The target is a SUKH-3 immunity protein from Streptomyces. Its binding site combines strands, loops and helical residues, with aromatic and other nonpolar side chains lying among acidic ones.

Target sequence: MRFPSTRQEAEAWFRRYGWSPERDIGAEADVLVQKAREQAAEYGVSYVVSEFARDFIRSFGGLRILFDDSPENHFVAKPGFAYKGGAEGIEEFSGELGESLFPLGFDTYDGAVMLVDGRGRFFLMHHTGNYYLGDDALQAVTNFMTADMQDAEDFYV

The starting design is a 71-residue helical minibinder: MEEIKKKIIELAVEMKDIDENDPEYKEKFKEIRKLAEEIGLLKFLMKFFFFGEGMPGKSIEELKEKLESLL

This is the structural model for those sequences.
């Protein structure tokens, strides 16, 4: 299977999995956001939900997009389904950035968590390090899919 | 170039013995990223390591083979 390598190819790919530029899942996004907040509350953490986070979840929420097939890896746009240590990692990363972070989704193979801050910057938290994905939602999902990202340390305060 | 590939392999071997929660684990991968960028292989190595060292069907020997085949 040939996977996308450009933004234009990635957009066509995402459309295969139910995405469109006009997609808005409405109230379902609120349900997804609330589940993330409930999970964080179990650890005494309160997520700040920016309009960037809401916009992303309205657009991509609930989608499962194939990112790779050797091995199989999907991006799942469901906020707040991080494993137990994930909430602590997000809080530490947030402290390093000086900005709140909200989880947007994860990959199914590594459990890397895609995040957005209060300034509309997208990041990835992975066991090998933290990375910057860009400041545009479509480009950020593309960069995650293609592993085209830079070290998040360039953004630390 | 051959020294850079060798160093990447050495770092990958060292990382297998380091707890991923140890700060040194991430520091070694950061060094791998810098070396890979110098030889134009950053995207390849990011994809290789994003699925974890020792992924099914992959090993240090597989990493060596792929590095030798990429020009």
């Amino acid at each position: 299977m040939r996977f996308p390598s450009t933004r234009q190819e990635a957009e066509a790919w995402f459309r295969r999995y139910g995405w469109s530029p006009e997609r808005d899942i409405g109230a379902e996004a609120d349900v997804l956001v609330q589940k993330a907040r409930e999970q964080a509350a179990e650890y005494g953490v309160s997520y700040v939900v920016s309009e960037f986070a809401r916009d992303f979840i309205r657009s991509f929420g609930g989608l499962r997009i194939l990112f790779d097939d050797s091995p199989e890896n999907h991006f799942v746009a469901k906020p707040g389904f991080a494993y137990k240590g994930g909430a602590e990692g997000i809080e530490e990363f947030s402290g390093e950035l000086g900005e709140s972070l909200f989880p947007l989704g994860f990959d199914t193979y590594d459990g890397a968590v895609m995040l957005v801050d209060g300034r509309g910057r997208f990041f990835l938290m992975h066991h090998t390090g933290n990375y910057y994905l860009g400041d545009d939602a479509l480009q950020a999902v593309t960069n995650f899919m293609t592993a085209d990202m830079q070290d998040a340390e360039d953004f630390y305060v | 170039m051959e020294e850079i590939k060798k160093k990447i392999i050495e770092l990958a071997v060292e990382m297998k013995d380091i707890d991923e929660n140890d700060p040194e684990y991430k520091e070694k991968f950061k060094e791998i990223r810098k070396l890979a960028e110098e030889i134009g292989l950053l995207k390849f190595l990011m994809k290789f390591f994003f699925f974890g060292e020792g992924m099914p069907g992959k090993s240090i020997e597989e990493l060596k083979e792929k590095l030798e085949s990429l020009l």

All structures and outcomes here come from computational prediction, and none has been measured.

At the start, the binder's helix 2 lays Y25, K26 and F29 against the target loop around T128, while its K30 and R33 form salt bridges with target E153 and D151. From helix 3, binder M46 and F50 meet target Y131 and M149, and binder F51 rests on target N73.

Q: The first trial is K47Y, in helix 3. What does trading lysine for tyrosine do?

A: Predicted affinity is lower. Binder K47 only grazes target A147, yet with tyrosine the complex can no longer be modelled reliably. The substitution exchanges a flexible, positive side chain for a bulky ring, but so faint an original contact does not explain the loss.

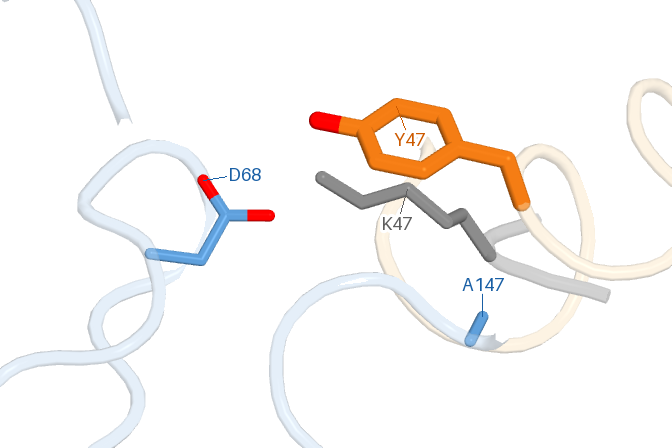
K47Y near target D68 and A147, with the old side chain gray, the new one orange and target residues blue. The close-ups each come from a single predicted structure, whose polar contacts are dashed; only those that persist from model to model count as bonds in the text.

Q: What about K47H+F49G, again on the starting design?

A: The pair ranks lower, and its placement on the target is uncertain. Binder K47 and F49 only brush target A147 and H126, respectively. Glycine tends to loosen helices, which could matter here, though its effect cannot be separated from that of the histidine.

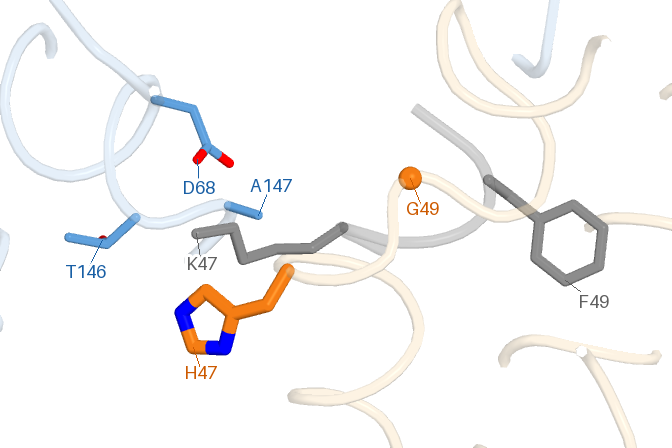
K47H+F49G, overlaid on the earlier pose, near target D68, T146 and A147.

Q: How does F50E fare?

A: It is predicted to impair binding. Binder F50 lies against target L124, H126, Y131 and M149, and no dependable complex emerges with glutamate. Burying a charge in this largely nonpolar patch would mean stripping away its water for little return, a likely reason for the drop.

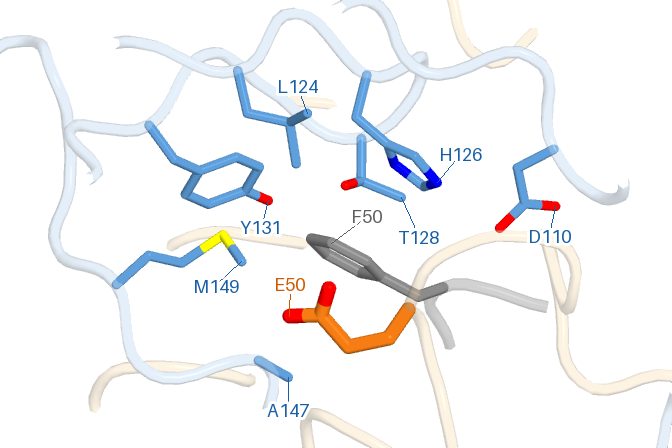
F50E, overlaid on the earlier pose, among target L124, H126, Y131 and M149.

Q: And F50W, which keeps the position aromatic?

A: This ranks lower too. Tryptophan is hydrophobic, but the prediction finds no convincing way to seat the binder. Its double ring may be too large for the space that phenylalanine occupies beside target H126 and Y131.

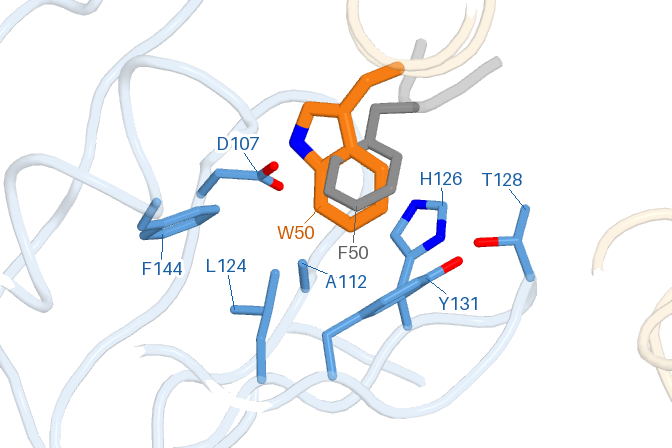
F50W among target L124, H126, Y131 and F144.

Q: One residue along, what follows from F51N?

A: The result is lower predicted affinity. Binder F51 leans on target N73 and makes a backbone hydrogen bond to target D110, whereas the variant has no well-defined position. Asparagine could in principle keep a backbone bond, so losing the large nonpolar side chain is the more plausible cause.

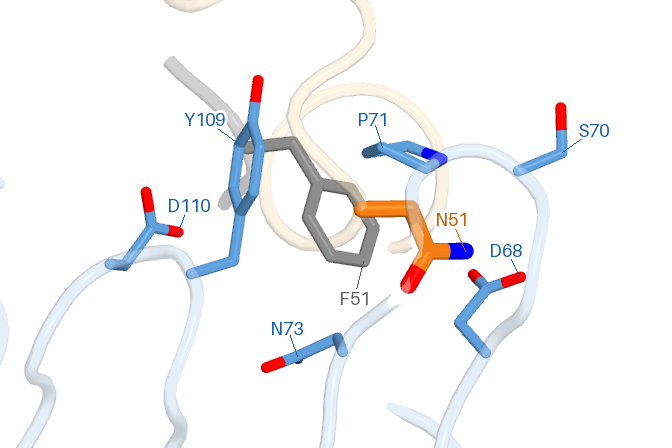
F51N, overlaid on the earlier pose, near target N73, Y109 and D110.

Q: E20D+G52P alters the binder's loops. What is the effect?

A: The ranking is essentially unchanged, so the starting design remains the running best. Binder D20 touches target H127 as the longer glutamate does. Binder P52 reaches target Y109, where glycine has no lasting contact, but that addition brings the pair no evident benefit.

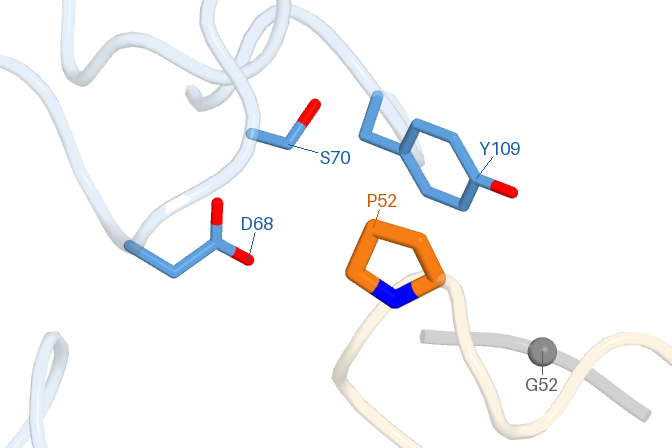
G52P near target D68, S70 and Y109, with the old binder overlaid on the new pose.

Q: Back in helix 3, what does F50I do?

A: It is predicted to improve binding, and the variant becomes the running best. Binder I50 keeps target H126 and Y131 while giving up the ring's contacts with target L124 and M149. Taken with glutamate and tryptophan, this suggests that the patch prefers a compact nonpolar side chain, which may let the helix settle more comfortably.

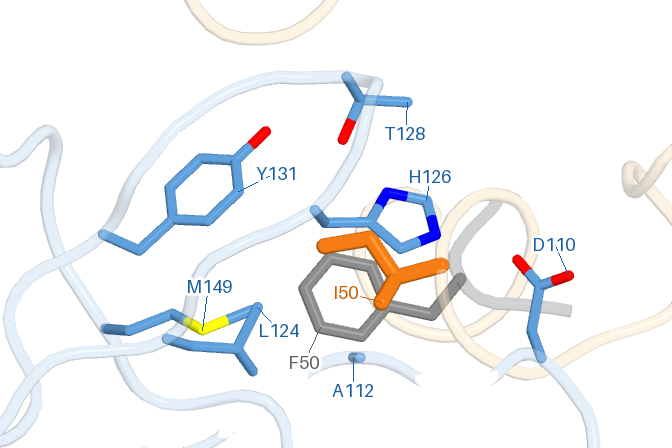
F50I among target L124, H126, Y131 and M149.

Q: With I50 in place, how does M46Q+G57H compare?

A: It ranks higher, and both substitutions are carried forward. Binder M46 rests against target Y131 and M149; Q46 stays against M149 and hydrogen-bonds to the backbone of target A147 and M149. Binder H57 grazes target Y109, where glycine has no steady partner, and binder R33 loses its hydrogen bond to target Y131. An amide satisfying the loop's backbone is an appealing explanation, although this trial does not isolate it.

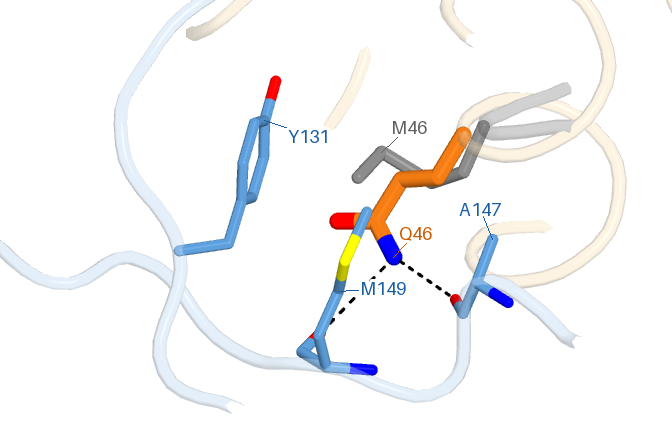
M46Q beside target Y131, A147 and M149.

Q: What happens with R33K+I50P?

A: Predicted affinity is far lower, and no trustworthy arrangement is found. In the running best, binder R33 lies on target Y131 and pairs with target D151, while binder I50 meets target H126 and Y131. Lysine keeps the charge but lacks arginine's flat end, and proline may distort helix 3. Either could be responsible.

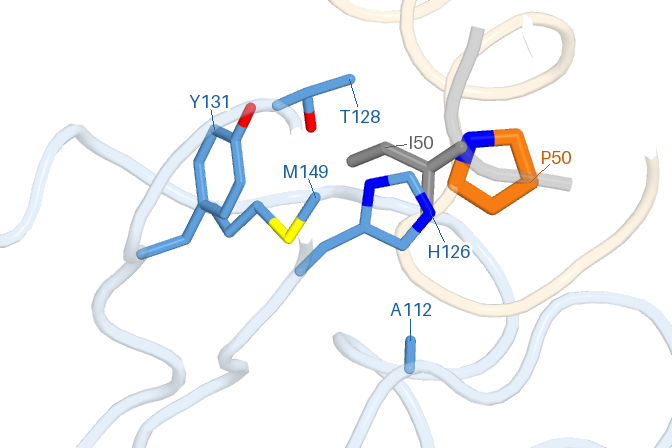
I50P, overlaid on the earlier pose, near target H126, Y131 and M149.

Q: Where does F51M+M55P rank?

A: Lower than the running best. By now binder F51 sits against target F67, D107 and F144; methionine keeps F67 and F144 and adds a backbone hydrogen bond to target N73. Binder P55 gives up M55's light touch on target P71 and Y109. Elsewhere, binder K47 gains a salt bridge with target D68, but binder E20 loses its hydrogen bond to target H127, and binder Q46 its packing against target M149. The cost cannot be assigned to either substitution alone.

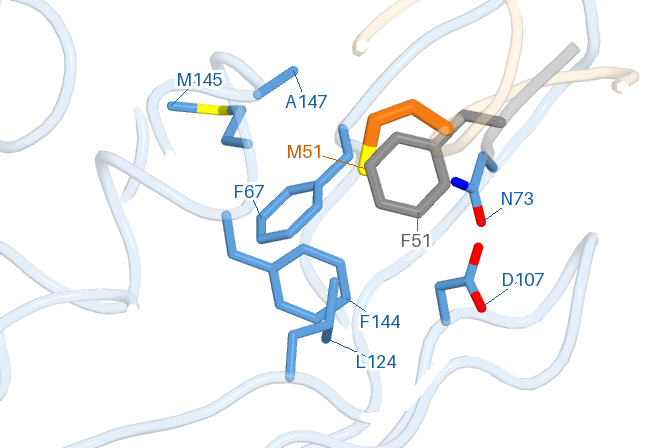
F51M among target F67, N73, D107 and F144.

Q: Turning to helix 2, what comes of K26L+F29T?

A: It is predicted to impair binding severely, leaving the binder's position unresolved. Binder K26 runs along target H127, T128 and G129, and binder F29 also presses on T128. Both replacements are shorter and branched, so they may fail to cover this loop.

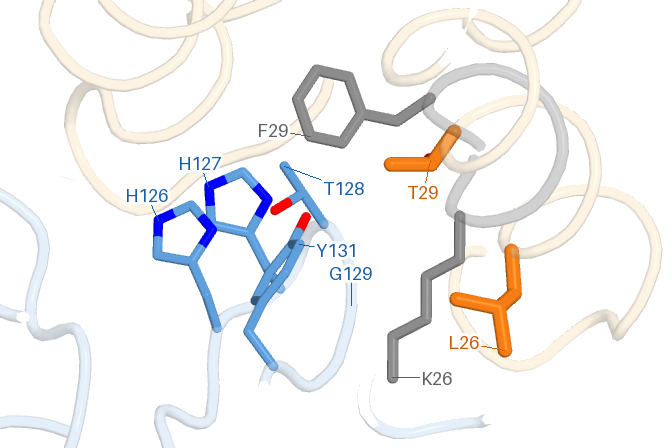
K26L+F29T facing target H127, T128 and G129.

Q: How does the design respond to R33M+K58R?

A: It ranks far lower, with no reliable docking. In the running best, binder R33 and K58 form salt bridges with target D151 and D110, respectively. Arginine preserves the charge at 58, whereas methionine removes it at 33. That makes R33M the likelier culprit, though only by inference.

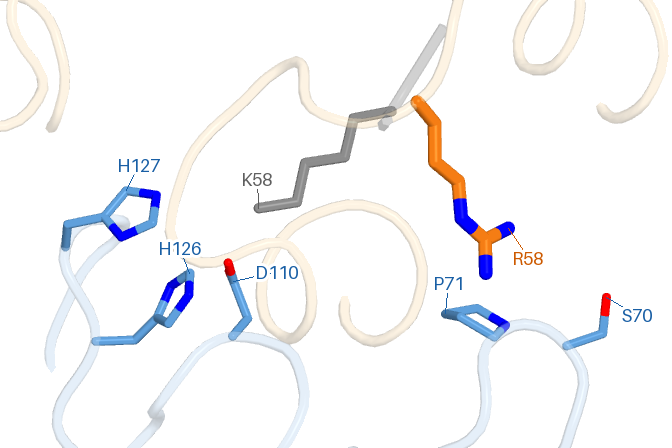
K58R, overlaid on the earlier pose, near target P71, D110 and H127.

Q: What if helix 3 takes two more isoleucines, in K47I+F51I?

A: Predicted affinity is much lower. Binder K47 now contacts target A147, and binder F51 covers target F67, D107 and F144; the variant cannot be placed with confidence. Isoleucine branches close to the backbone, which suits position 50 but may leave too little reach at these positions.

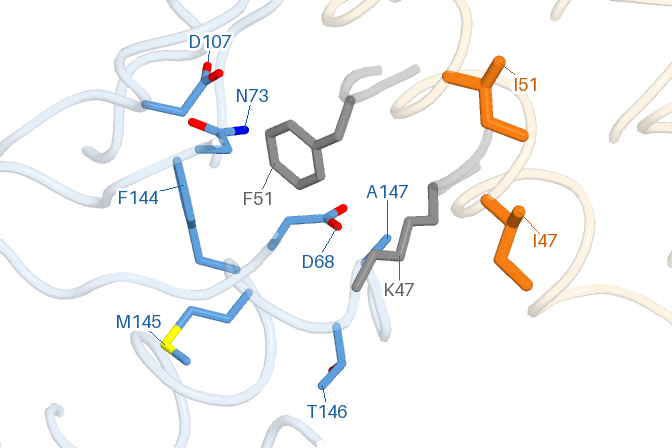
K47I+F51I, overlaid on the earlier pose, near target D107, F144 and A147.

Q: What is the outcome of K47Y+P56K?

A: It ranks higher and becomes the running best. Where binder K47 meets only target A147, Y47 spreads across target F67, D68, T146 and A147 and hydrogen-bonds to D68. Binder P56 just skims target Y109, while K56 lies against the acidic target D110. Binder Q46 loses its packing against target M149.

Recall that K47Y alone ranks lower in the starting design. The difference may come from K56, or from the intervening substitutions giving tyrosine a better setting.

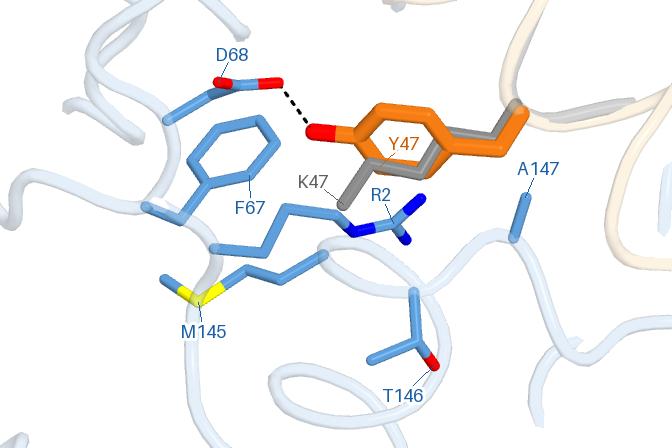
K47Y among target F67, D68, T146 and A147.

Q: From this design, what does Y47A+F49R do?

A: A large impairment of binding is predicted, and the complex is poorly defined. Alanine can supply neither the broad surface of binder Y47 nor its hydrogen bond to target D68. Binder F49 hardly reaches target H126, but a charge in its place might disturb the binder's own packing.

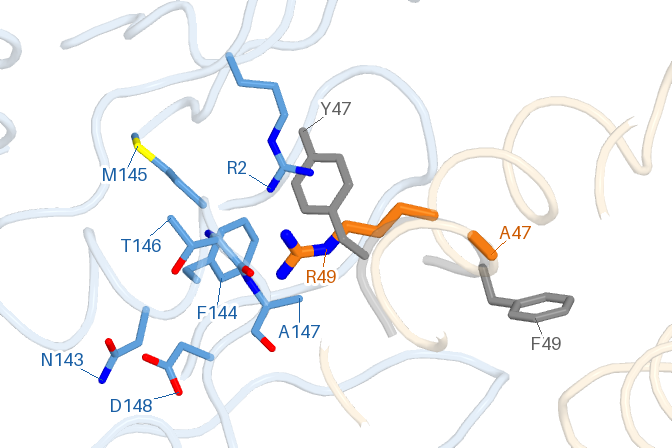
Y47A+F49R, overlaid on the earlier pose, near target F144, T146 and A147.

Q: And R33L+K43I?

A: This pair ranks far lower, without a credible bound arrangement. Binder R33 engages target Y131 and D151, and binder K43 lies along target T146 and D148. Replacing both with hydrocarbon probably deprives this acidic loop of positive partners.

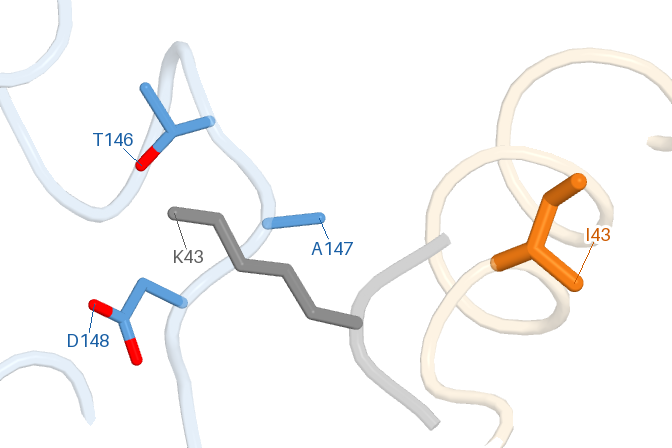
K43I, overlaid on the earlier pose, beside target T146, A147 and D148.

Q: K66E reverses a charge in helix 4. Does it matter?

A: Predicted affinity stays about the same, and the substitution is not kept. Neither side chain makes lasting contact with the target. Other contacts shift to no net effect: binder Q46 settles against target M149, binder E53 meets target P71 and Y109, and binder Y47 loses its hydrogen bond to target D68.

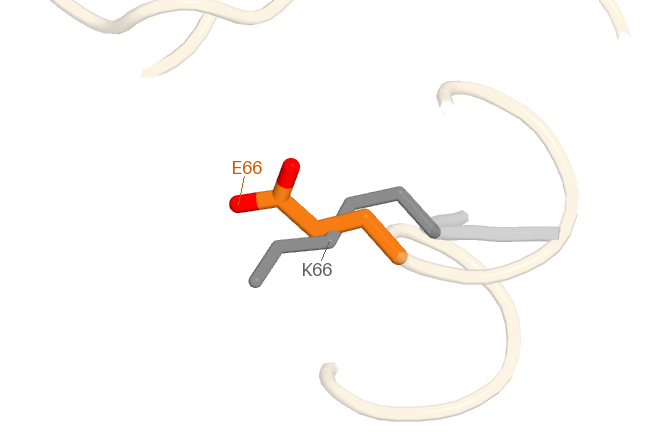
K66E, with no target residue close enough to be drawn.

Q: How does Y25F+F51M compare with the running best?

A: Predicted affinity is higher, and both substitutions are kept. Binder F25 touches target H127 and T128 just as tyrosine does. Binder M51 retains target F67 and F144, exchanging target D107 and A112 for A147. Binder I50 gains target M149, while binder Y47 leaves target F67, binder E20 loses its hydrogen bond to target H127, and binder E27 approaches the like-charged target E153.

These mixed changes offer no clear explanation. Flexible methionine may fit well here, but it ranks lower alongside M55P in an earlier design, so it cannot take the credit alone.

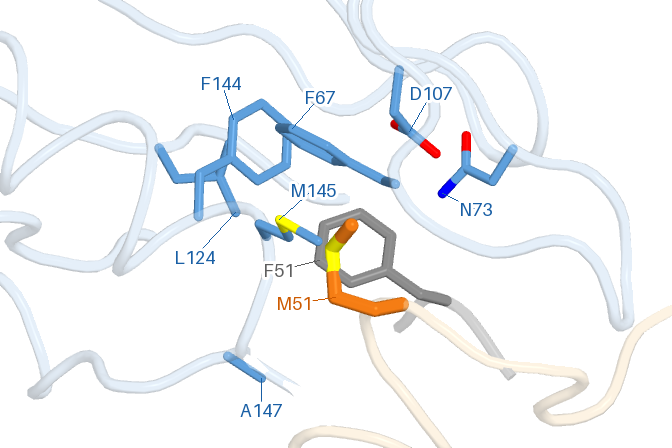
F51M among target F67, D107, F144 and A147.

That variant is the overall best. It carries Y25F+M46Q+K47Y+F50I+F51M+P56K+G57H, ranks far higher than the start, and has a confidently predicted interface.

Final sequence: MEEIKKKIIELAVEMKDIDENDPEFKEKFKEIRKLAEEIGLLKFLQYFFIMGEGMKHKSIEELKEKLESLL

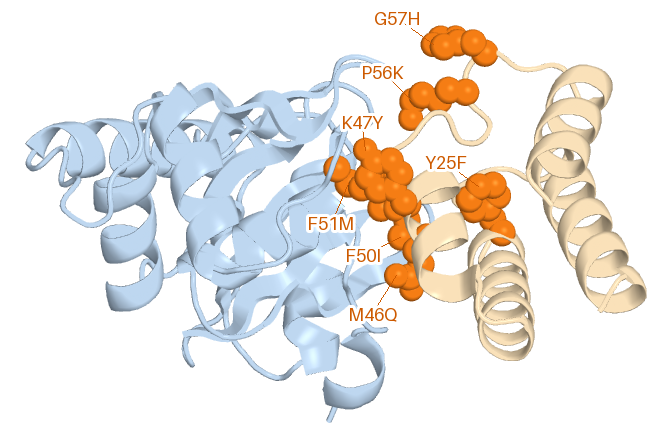
The final complex, with the target pale blue, the binder pale orange and side chains that differ from the start as orange spheres.

What, then, does this target want from a binder? The predictions favor a compact nonpolar side chain at binder position 50, against target H126, Y131 and M149; isoleucine there is the only gain traced to a single substitution. With support from paired substitutions, they also favor glutamine at 46 for the backbone of target A147 and M149, tyrosine at 47 for target D68, and methionine or phenylalanine at 51 for target F67 and F144. Binder Y47 and M51 both appear to depend on their surroundings.

Around that center, the favored design covers the target's T128 loop with aromatic rings at binder positions 25 and 29 and lysine at 26. It also answers the acidic residues with positive charge: binder K30, R33, K43 and K56 pair with target E153, D151, D148 and D110, respectively.

The predictions argue against glutamate or tryptophan at binder position 50 and asparagine at 51. Less directly, because those substitutions come in pairs, they discourage proline or glycine within helix 3, shorter side chains at 26, 29 and 47, and replacing binder R33 or K43.